The patch of Sporosarcina globispora isomaltosyltransferase (ctsY) that this antibody Fv covers is a mix of strands and loops. It is largely polar, with asparagines and acidic side chains set among glycines, plus a tryptophan and a leucine.

The target sequence is: VEYEAEFGVQSGVSTNTNHAGYTGTGFVDGFETLGDNVAFDVSVKAAGTYTMKVRYSSGAGNGSRAIYVNNTKVTDLALPQTTSWDTWGTATFSVSLSTGLNTVKVSYDGTSSLGINFDNIAIV

The starting Fv is: VH: EVQLVESGGGLVQPGRSLRLSCAASGFTFDDYAIHWVRLAPGKGLEWVSGISWDSGSIGYADSVKGRFTISRDNAKNSLYLQMNSLRAEDTALYYCAKDRWSRMESYAFDVWGQGTTVTVSS VL: QSVVTQPPSASGSLGQSVTISCTGTSSDVGGYYYVSWYQQHPGKAPKLMIFYVSKRPSGVPDRFSGSKSGNTASLTVSGLQAEDEADYYCSSWAGSNLVFGGGTKLTVL

A model of the two together, with the target as the first chain:
Amino acid sequence: VEYEAEFGVQSGVSTNTNHAGYTGTGFVDGFETLGDNVAFDVSVKAAGTYTMKVRYSSGAGNGSRAIYVNNTKVTDLALPQTTSWDTWGTATFSVSLSTGLNTVKVSYDGTSSLGINFDNIAIV
Amino acid sequence: EVQLVESGGGLVQPGRSLRLSCAASGFTFDDYAIHWVRLAPGKGLEWVSGISWDSGSIGYADSVKGRFTISRDNAKNSLYLQMNSLRAEDTALYYCAKDRWSRMESYAFDVWGQGTTVTVSS
Amino acid sequence: QSVVTQPPSASGSLGQSVTISCTGTSSDVGGYYYVSWYQQHPGKAPKLMIFYVSKRPSGVPDRFSGSKSGNTASLTVSGLQAEDEADYYCSSWAGSNLVFGGGTKLTVL
């Protein structure tokens, strides 16, 4: 299941289309101020450990974003540099999810770095 | 102190050329896109040209395309605008301006110089 | 060629609010979030007041706010002070170039 960034709940960030190769109708950029984020309601039928992936572009260098689940920070996800702002990579992380609804956020916090373009997040 | 200082303006006749320079200090020049913006009497601000941190992306306003060339020398922290075939409508105060985002374009300019005046008159 | 339209003038009394519009098309203001507002006092360089539609650079008072709806962006200045009297320009990315509005002279009465 893929969750397009442009249909997440956006705080401090917005959808744009000025680079090629995104899925859906655009990608999200504008991660600058601490707390800028995109949040998704992720529903699972059973509690457990899930592998999720982020599709992103990081043309300026090796970036990172914090991942929060239900308001608890899970990891600082490394986002290795992509060849250009028109090329896209994937990064994976493991997360414990509760039965039913979980809020997953991709966030710029005090340990995050660089601008990135965020395309989607998915359960692998 | 983050600064941009323009130079090279002057009075020239139509059809002639000028080369503007913009010297940068107080920030890592090769991390930022830099742009030329001009202010003309009665017309307000007009974007002229922009160049990415690595010169990999360059843009020009339609009004100057084919006549003006933007370039940068990152080793010298300098931006240039070569202006050929100058016309009366190119008369303006020319600013250089720094994009806010590092190695990414926001198209928002957080640092401006004081400008250099170009007057094209016969 | 892309055109972004601002009213040529606006006015308000001390302590009041004023809103300046910036109207473009779906190919610029409506199509991108790269919308900025600049304040320019006579003889001075422009100062970035708002970027990314609604974000405020550090040091800009919170009485300056930005928004957009459809193809129109707005700058609102609340609690007007004498020093707010200036020219105000919007800008928007337009896909291959940046466009500025024609400017609005704000007068504080």
């Amino acid at each position: 299941v893929e969750y397009e960034a442009e249909f997440g709940v956006q705080s401090g960030v917005s959808t744009n289309t000025n680079h090629a190769g995104y899925t859906g109708t655009g990608f999200v950029d504008g991660f600058e101020t601490l707390g800028d984020n995109v949040a998704f309601d992720v529903s699972v039928k059973a509690a457990g450990t899930y592998t999720m992936k982020v599709r992103y572009s990081s043309g300026a260098g090796n970036g990172s974003r914090a991942i929060y689940v239900n308001n608890t920070k899970v990891t600082d996800l490394a986002l290795p540099q992509t060849t250009s702002w028109d090329t896209w990579g994937t990064a994976t992380f493991s997360v414990s999810l509760s039965t039913g609804l979980n809020t997953v956020k991709v966030s710029y916090d005090g340990t995050s770095s660089l601008g990135i373009n965020f395309d989607n997040i998915a359960i692998v | 102190e983050v600064q941009l200082v323009e130079s090279g303006g002057g009075l020239v006749q139509p059809g002639r050329s000028l080369r503007l320079s913009c010297a940068a200090s107080g920030f890592t020049f090769d991390d930022y896109a830099i742009h030329w913006v001009r202010l003309a009497p009665g017309k307000g601000l007009e974007w002229v040209s922009g160049i990415s941190w690595d010169s990999g992306s360059i843009g020009y306003a339609d009004s100057v395309k084919g006549r003006f060339t933007i370039s940068r020398d990152n080793a010298k922290n300098s931006l240039y605008l070569q202006m050929n075939s100058l016309r009366a409508e190119d008369t303006a105060l020319y600013y250089c301006a720094k994009d806010r985002w590092s190695r990414m374009e926001s198209y928002a300019f957080d640092v401006w110089g004081q400008g250099t005046t170009v007057t094209v008159s016969s | 060629q892309s055109v972004v339209t601002q009213p040529p003038s606006a006015s308000g009394s001390l302590g009041q609010s004023v809103t300046i519009s910036c109207t473009g098309t779906s190919s610029d203001v409506g199509g991108y979030y790269y919308v900025s507002w600049y304040q320019q006092h006579p003889g001075k360089a422009p100062k970035l007041m708002i970027f990314y539609v609604s974000k405020r650079p550090s040091g800009v008072p919170d009485r300056f706010s930005g928004s957009k709806s459809g193809n129109t962006a707005s700058l609102t200045v609340s609690g007007l002070q004498a020093e707010d009297e200036a020219d105000y320009y919007c800008s928007s990315w337009a896909g291959s170039n940046l466009v500025f509005g024609g400017g609005t002279k704000l007068t504080v009465l």

Numbering runs sequentially along each chain. Binder residues are marked VH or VL, and residues without a chain label belong to the target. All structures and binding outcomes here are computer predictions, not measurements.

At the start, VL CDR-L1 and CDR-L2 lie across the stretch from G12 to N18 and reach D29, G30 and D36, while VH CDR-H3 meets G30, E32, A60, W85 and G115. Each design is built on the best one so far, the incumbent, and judged against it.

The first mutation is VL Y33L, at a CDR-L1 tyrosine that rests against S14 and makes a backbone hydrogen bond to N16. The binder bearing it is predicted to stick to the target far worse than the incumbent, and no reliable bound arrangement emerges. Leucine could in principle keep a backbone bond, so the trouble probably lies in how its branched, nonpolar side chain fits this polar spot.

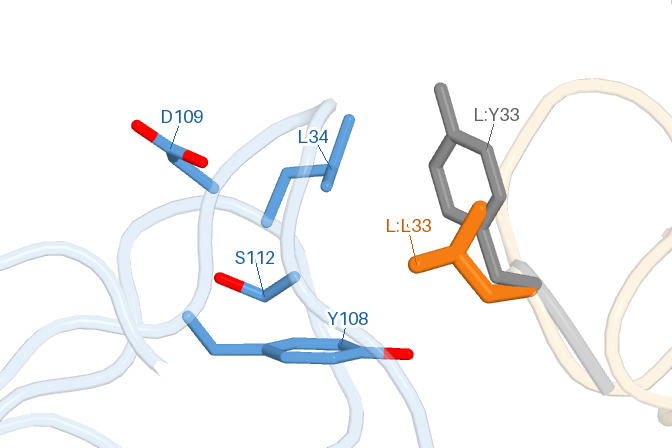
VL Y33L with the previous binder overlaid on the new pose, showing the old side chain in gray, the new one in orange, and target L34, Y108, D109 and S112 in blue. In every panel, a dashed line is a polar contact in that particular model; the description keeps to bonds found in a majority of the models.

VL W93H replaces a CDR-L3 tryptophan that only grazes N18. Should it be adopted, the target is expected to be held much more weakly. The Fv cannot be placed with confidence, and the loss of such a faint contact does not explain why.

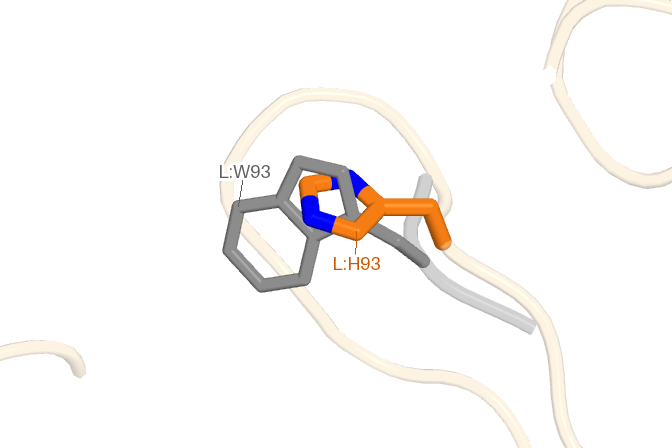
VL W93H, with the previous binder overlaid on the new pose.

VL W93V swaps the same tryptophan, at the fringe of N18, for a small branched side chain. The modelled interaction suffers badly, again with no trustworthy pose. Histidine and valine are both much smaller than tryptophan, so the position may need bulk.

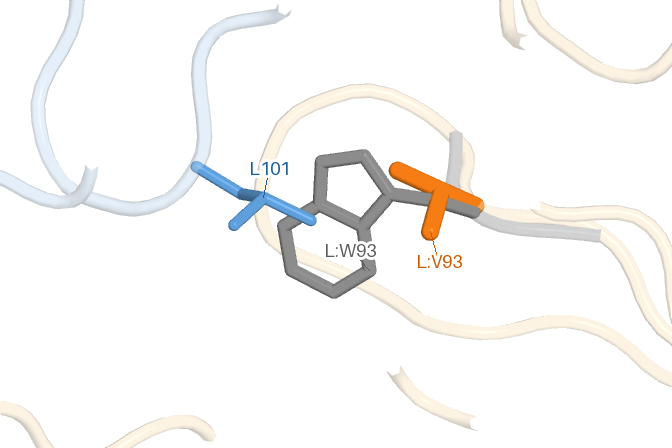
VL W93V and target L101, with the previous binder overlaid on the new pose.

VL W93Y offers a tyrosine in place of that glancing tryptophan. Introduce it and what you get is an improvement in predicted binding, making this design the incumbent. The tyrosine settles against N18, which suggests that it keeps enough aromatic bulk while meeting the asparagine at a better angle.

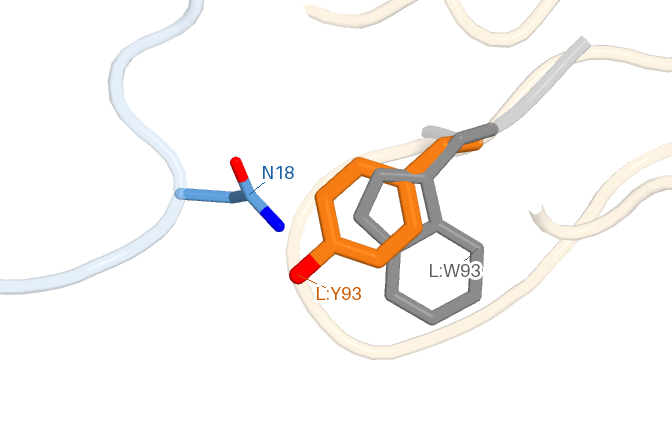
VL W93Y beside target N18.

VL Y32F removes the hydroxyl from a CDR-L1 tyrosine that also leans on N18. This binder is computed to stick far less well than the incumbent. It has no dependable pose, so there are no new contacts to explain why one oxygen should count for so much.

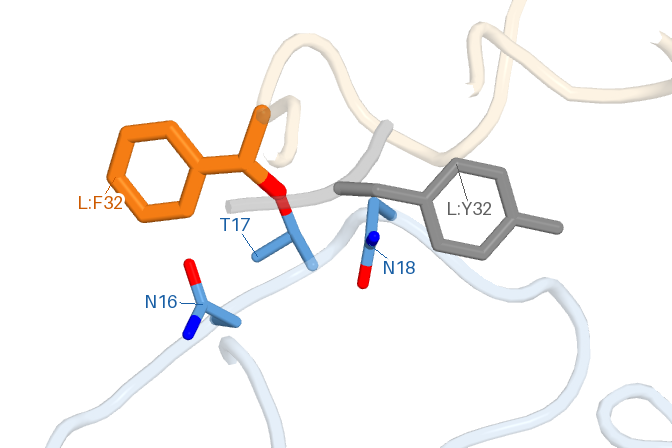
VL Y32F with target N16, T17 and N18.

VH W101H and VH S102F arrive together in CDR-H3. The tryptophan lies over G30 and hydrogen bonds to E32, while the serine just brushes A60. Should the pair be adopted, the predicted hold on the target is far weaker, and the binding geometry becomes uncertain. A smaller ring may cover the glycine poorly, or the phenylalanine may not fit, but the two effects cannot be separated.

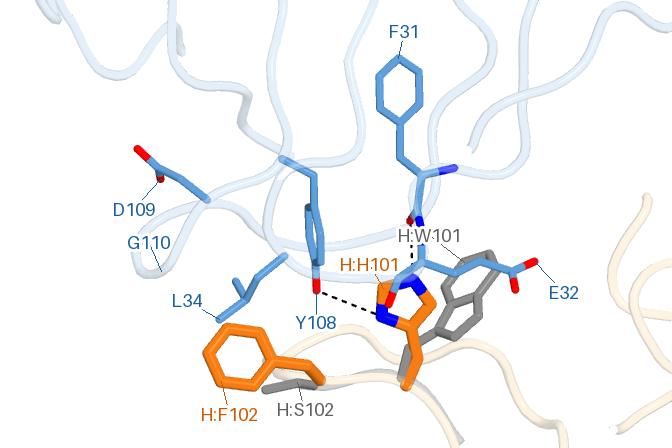
VH W101H and VH S102F with target residues including F31, E32 and Y108, the previous binder overlaid on the new pose.

The next design combines VH S102Y, at the serine skimming A60, with VL Y33N, at the tyrosine that contacts S14 and N16. The computed interaction benefits, and both mutations join VL W93Y in the incumbent. VH Y102 lies against A60 and L114, plausibly covering nonpolar surface that serine is too short to use. VL N33 keeps the S14 contact and the backbone bond to N16, and adds a hydrogen bond to the T15 backbone. Either mutation, or both, could supply the gain.

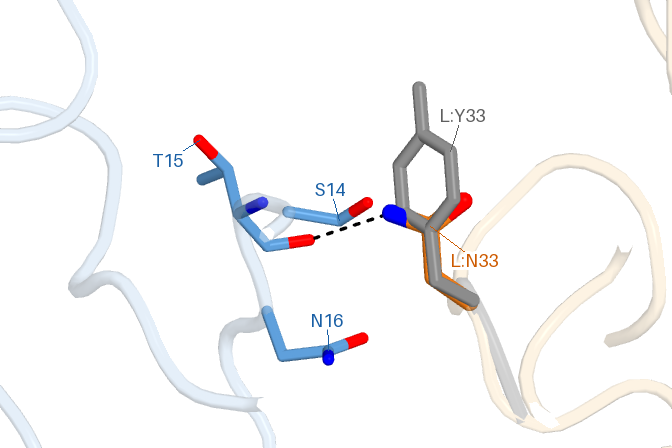
VL Y33N with target S14, T15 and N16.

VL N33Y returns tyrosine to the position along S14, T15 and N16, while VL Y93T removes a ring that sits against N18. Introduce both and you get a steep decline in predicted binding, with no convincing pose. That fits a need for a large ring at VL 93, although the reversion may contribute.

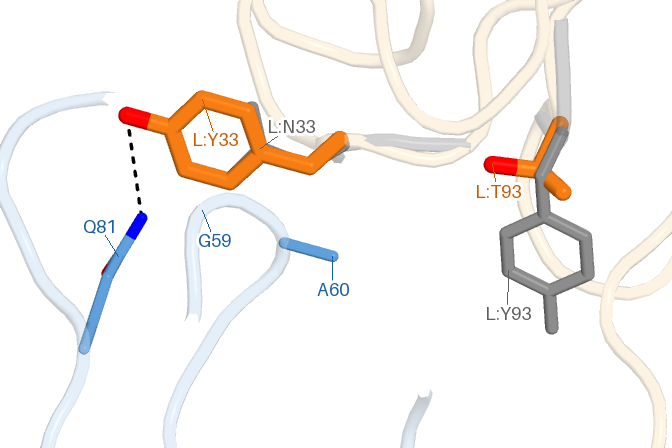
VL N33Y and VL Y93T with target G59, A60 and Q81, the previous binder overlaid on the new pose.

VL Y32S shrinks a CDR-L1 tyrosine on N18 to a serine. The resulting binder is expected to stick far worse than the incumbent, and its position on the target is unresolved. Serine has a hydroxyl too, but is probably too short to fill the same space.

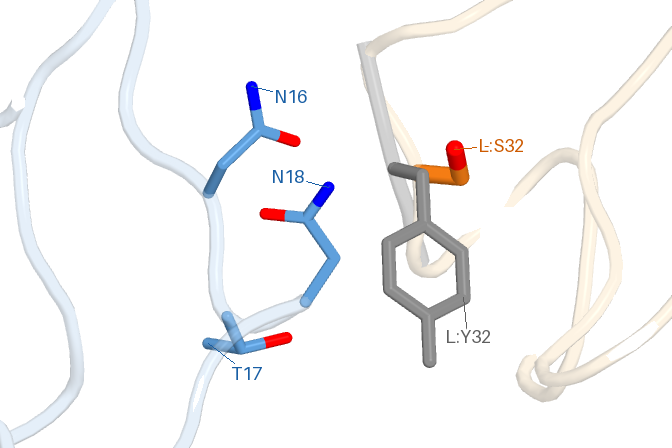
VL Y32S with target N16, T17 and N18.

VL Y32A cuts that same N18 contact residue down to a methyl group, and VL N33Y replaces the asparagine bonded to T15. With both adopted, the target is predicted to be held much more loosely. No credible complex forms in the calculation. Alanine may share serine's lack of reach, though this design cannot assign the loss to either mutation.

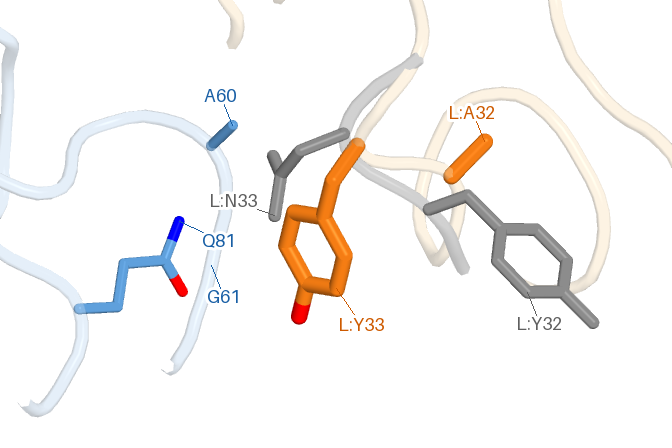
VL Y32A and VL N33Y with target A60, G61 and Q81, the previous binder overlaid on the new pose.

VL N33Y, at the T15 contact, is now paired with VL K55R. This CDR-L2 lysine forms a salt bridge with D36 and hydrogen bonds to the backbones of G12 and G30. The modelled interaction suffers heavily, and no pose can be trusted. Arginine keeps the charge, but its broad, flat tip may not suit a site that holds a compact amine. Once more, the reversion clouds the reading.

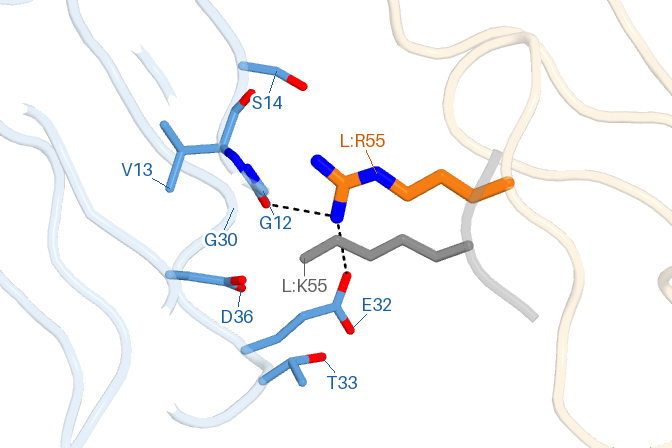
VL K55R with target residues including G12, G30 and D36.

VH M104K changes a CDR-H3 methionine nestled against W85 and G115. Introduce it and predicted binding improves, so it is carried into the incumbent. The lysine retains both contacts while adding a salt bridge to D29 and a hydrogen bond to N117. Its hydrocarbon stem appears to do methionine's job, while its charged end engages polar partners that methionine leaves unused.

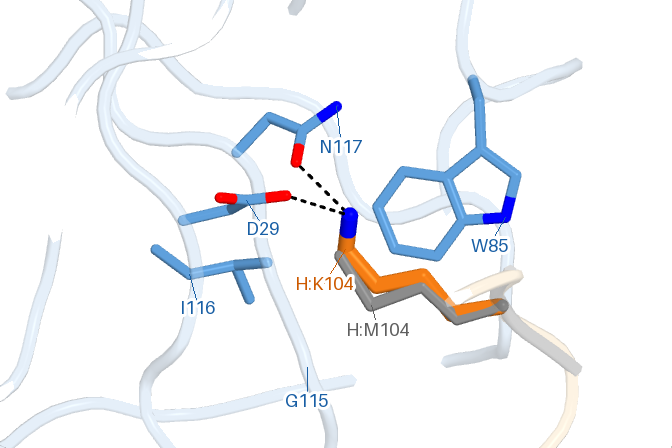
VH M104K with target D29, W85, G115, I116 and N117.

VL K55A, on its own, truncates the lysine that links G12, G30 and D36. The binder bearing it is computed to stick far worse than the incumbent. Alanine makes no lasting contact with the target, and losing the lysine's polar network is the likely cause. Other contacts shift as well: VH W101 moves off G30, and VH E105 ends up near the like-charged D29.

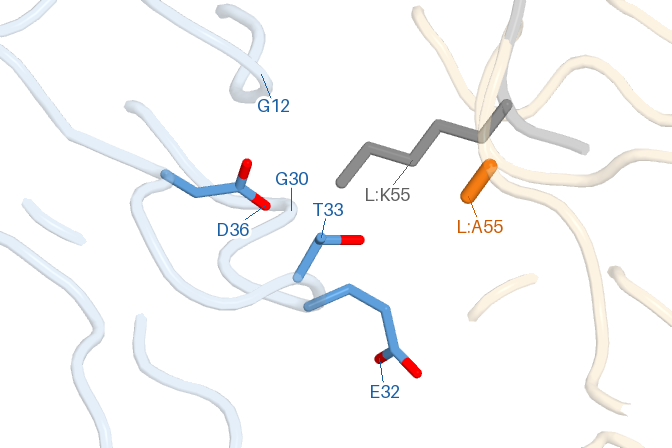
VL K55A with target G12, G30, E32, T33 and D36.

VL Y32L puts a leucine in place of the tyrosine resting on N18. Should it be adopted, the target is expected to be held about equally tightly, so the incumbent stays. Leucine leans on N16 and T17 instead. Elsewhere, gains and losses seem to balance: VL Y52, for example, picks up a hydrogen bond to N16 and drops one to the G30 backbone. A ring is apparently not essential at VL 32, which leaves the phenylalanine result unexplained.

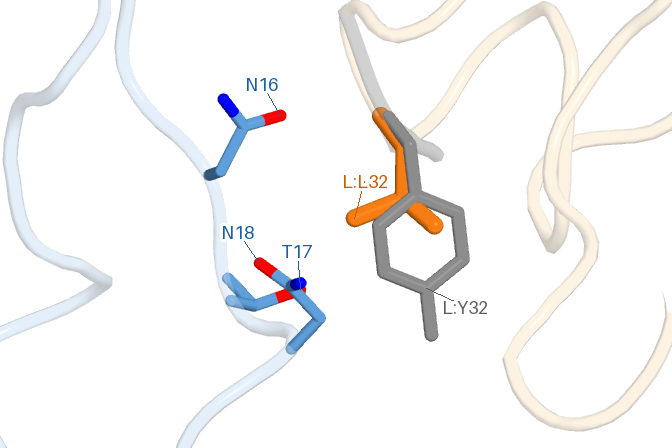
VL Y32L with target N16, T17 and N18.

VH W53I alters a CDR-H2 tryptophan that presses against the target's W85. The predicted interaction suffers greatly. Isoleucine touches A60 instead, VH Y102 loses its own A60 contact, and VH R103 gives up its backbone hydrogen bond to W85 for contacts with A60 and L114. The large ring may both cover W85 and help keep CDR-H3 in position.

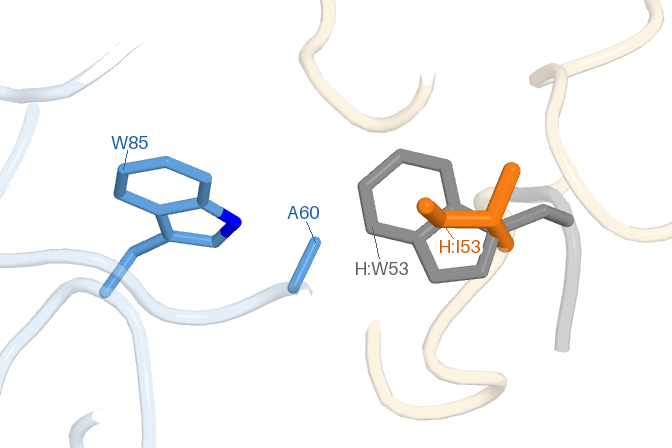
VH W53I with target A60 and W85.

The best design overall carries VH S102Y, VH M104K, VL Y33N and VL W93Y. It is predicted to bind far better than the start, and its interface is modelled with confidence.

Its sequence is: VH: EVQLVESGGGLVQPGRSLRLSCAASGFTFDDYAIHWVRLAPGKGLEWVSGISWDSGSIGYADSVKGRFTISRDNAKNSLYLQMNSLRAEDTALYYCAKDRWYRKESYAFDVWGQGTTVTVSS VL: QSVVTQPPSASGSLGQSVTISCTGTSSDVGGYNYVSWYQQHPGKAPKLMIFYVSKRPSGVPDRFSGSKSGNTASLTVSGLQAEDEADYYCSSYAGSNLVFGGGTKLTVL

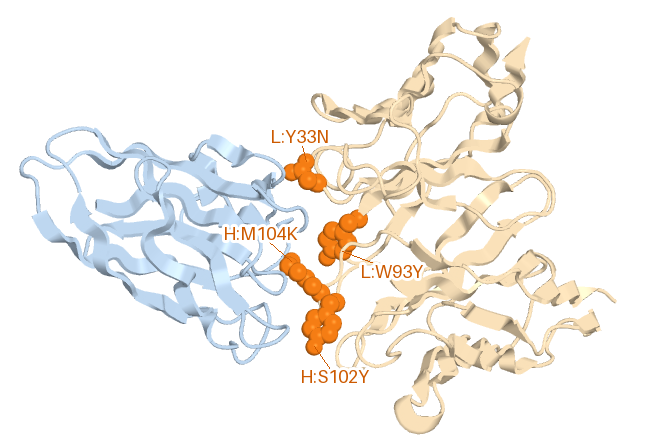
The whole final complex, with the target pale blue, the binder pale orange and the side chains that differ from the start as orange spheres.

Against this target, the predictions favor positive charges placed at its acidic residues: lysine at VH 104 for D29, lysine at VL 55 for D36 and, though it is never varied, arginine at VH 100 for E32. Both lysines add hydrogen bonds to their salt bridges.

They also favor large aromatics, with tryptophan at VH 53 against W85 and tyrosine at VL 93 against N18. Evidence from paired mutations supports tryptophan at VH 101 over G30, tyrosine at VH 102 over A60 and L114, and asparagine at VL 33 along the T15 backbone. VL Y34 and VL Y52, also never varied, supply packing and hydrogen bonds around D29. VL 32 accepts tyrosine or leucine.

The changes to avoid, by these predictions, are histidine or valine at VL 93, phenylalanine or serine at VL 32, leucine at VL 33, alanine at VL 55 and isoleucine at VH 53. Treat even a conservative swap such as VL K55R with caution, since this surface appears to care about a side chain's shape and reach as well as its chemical class.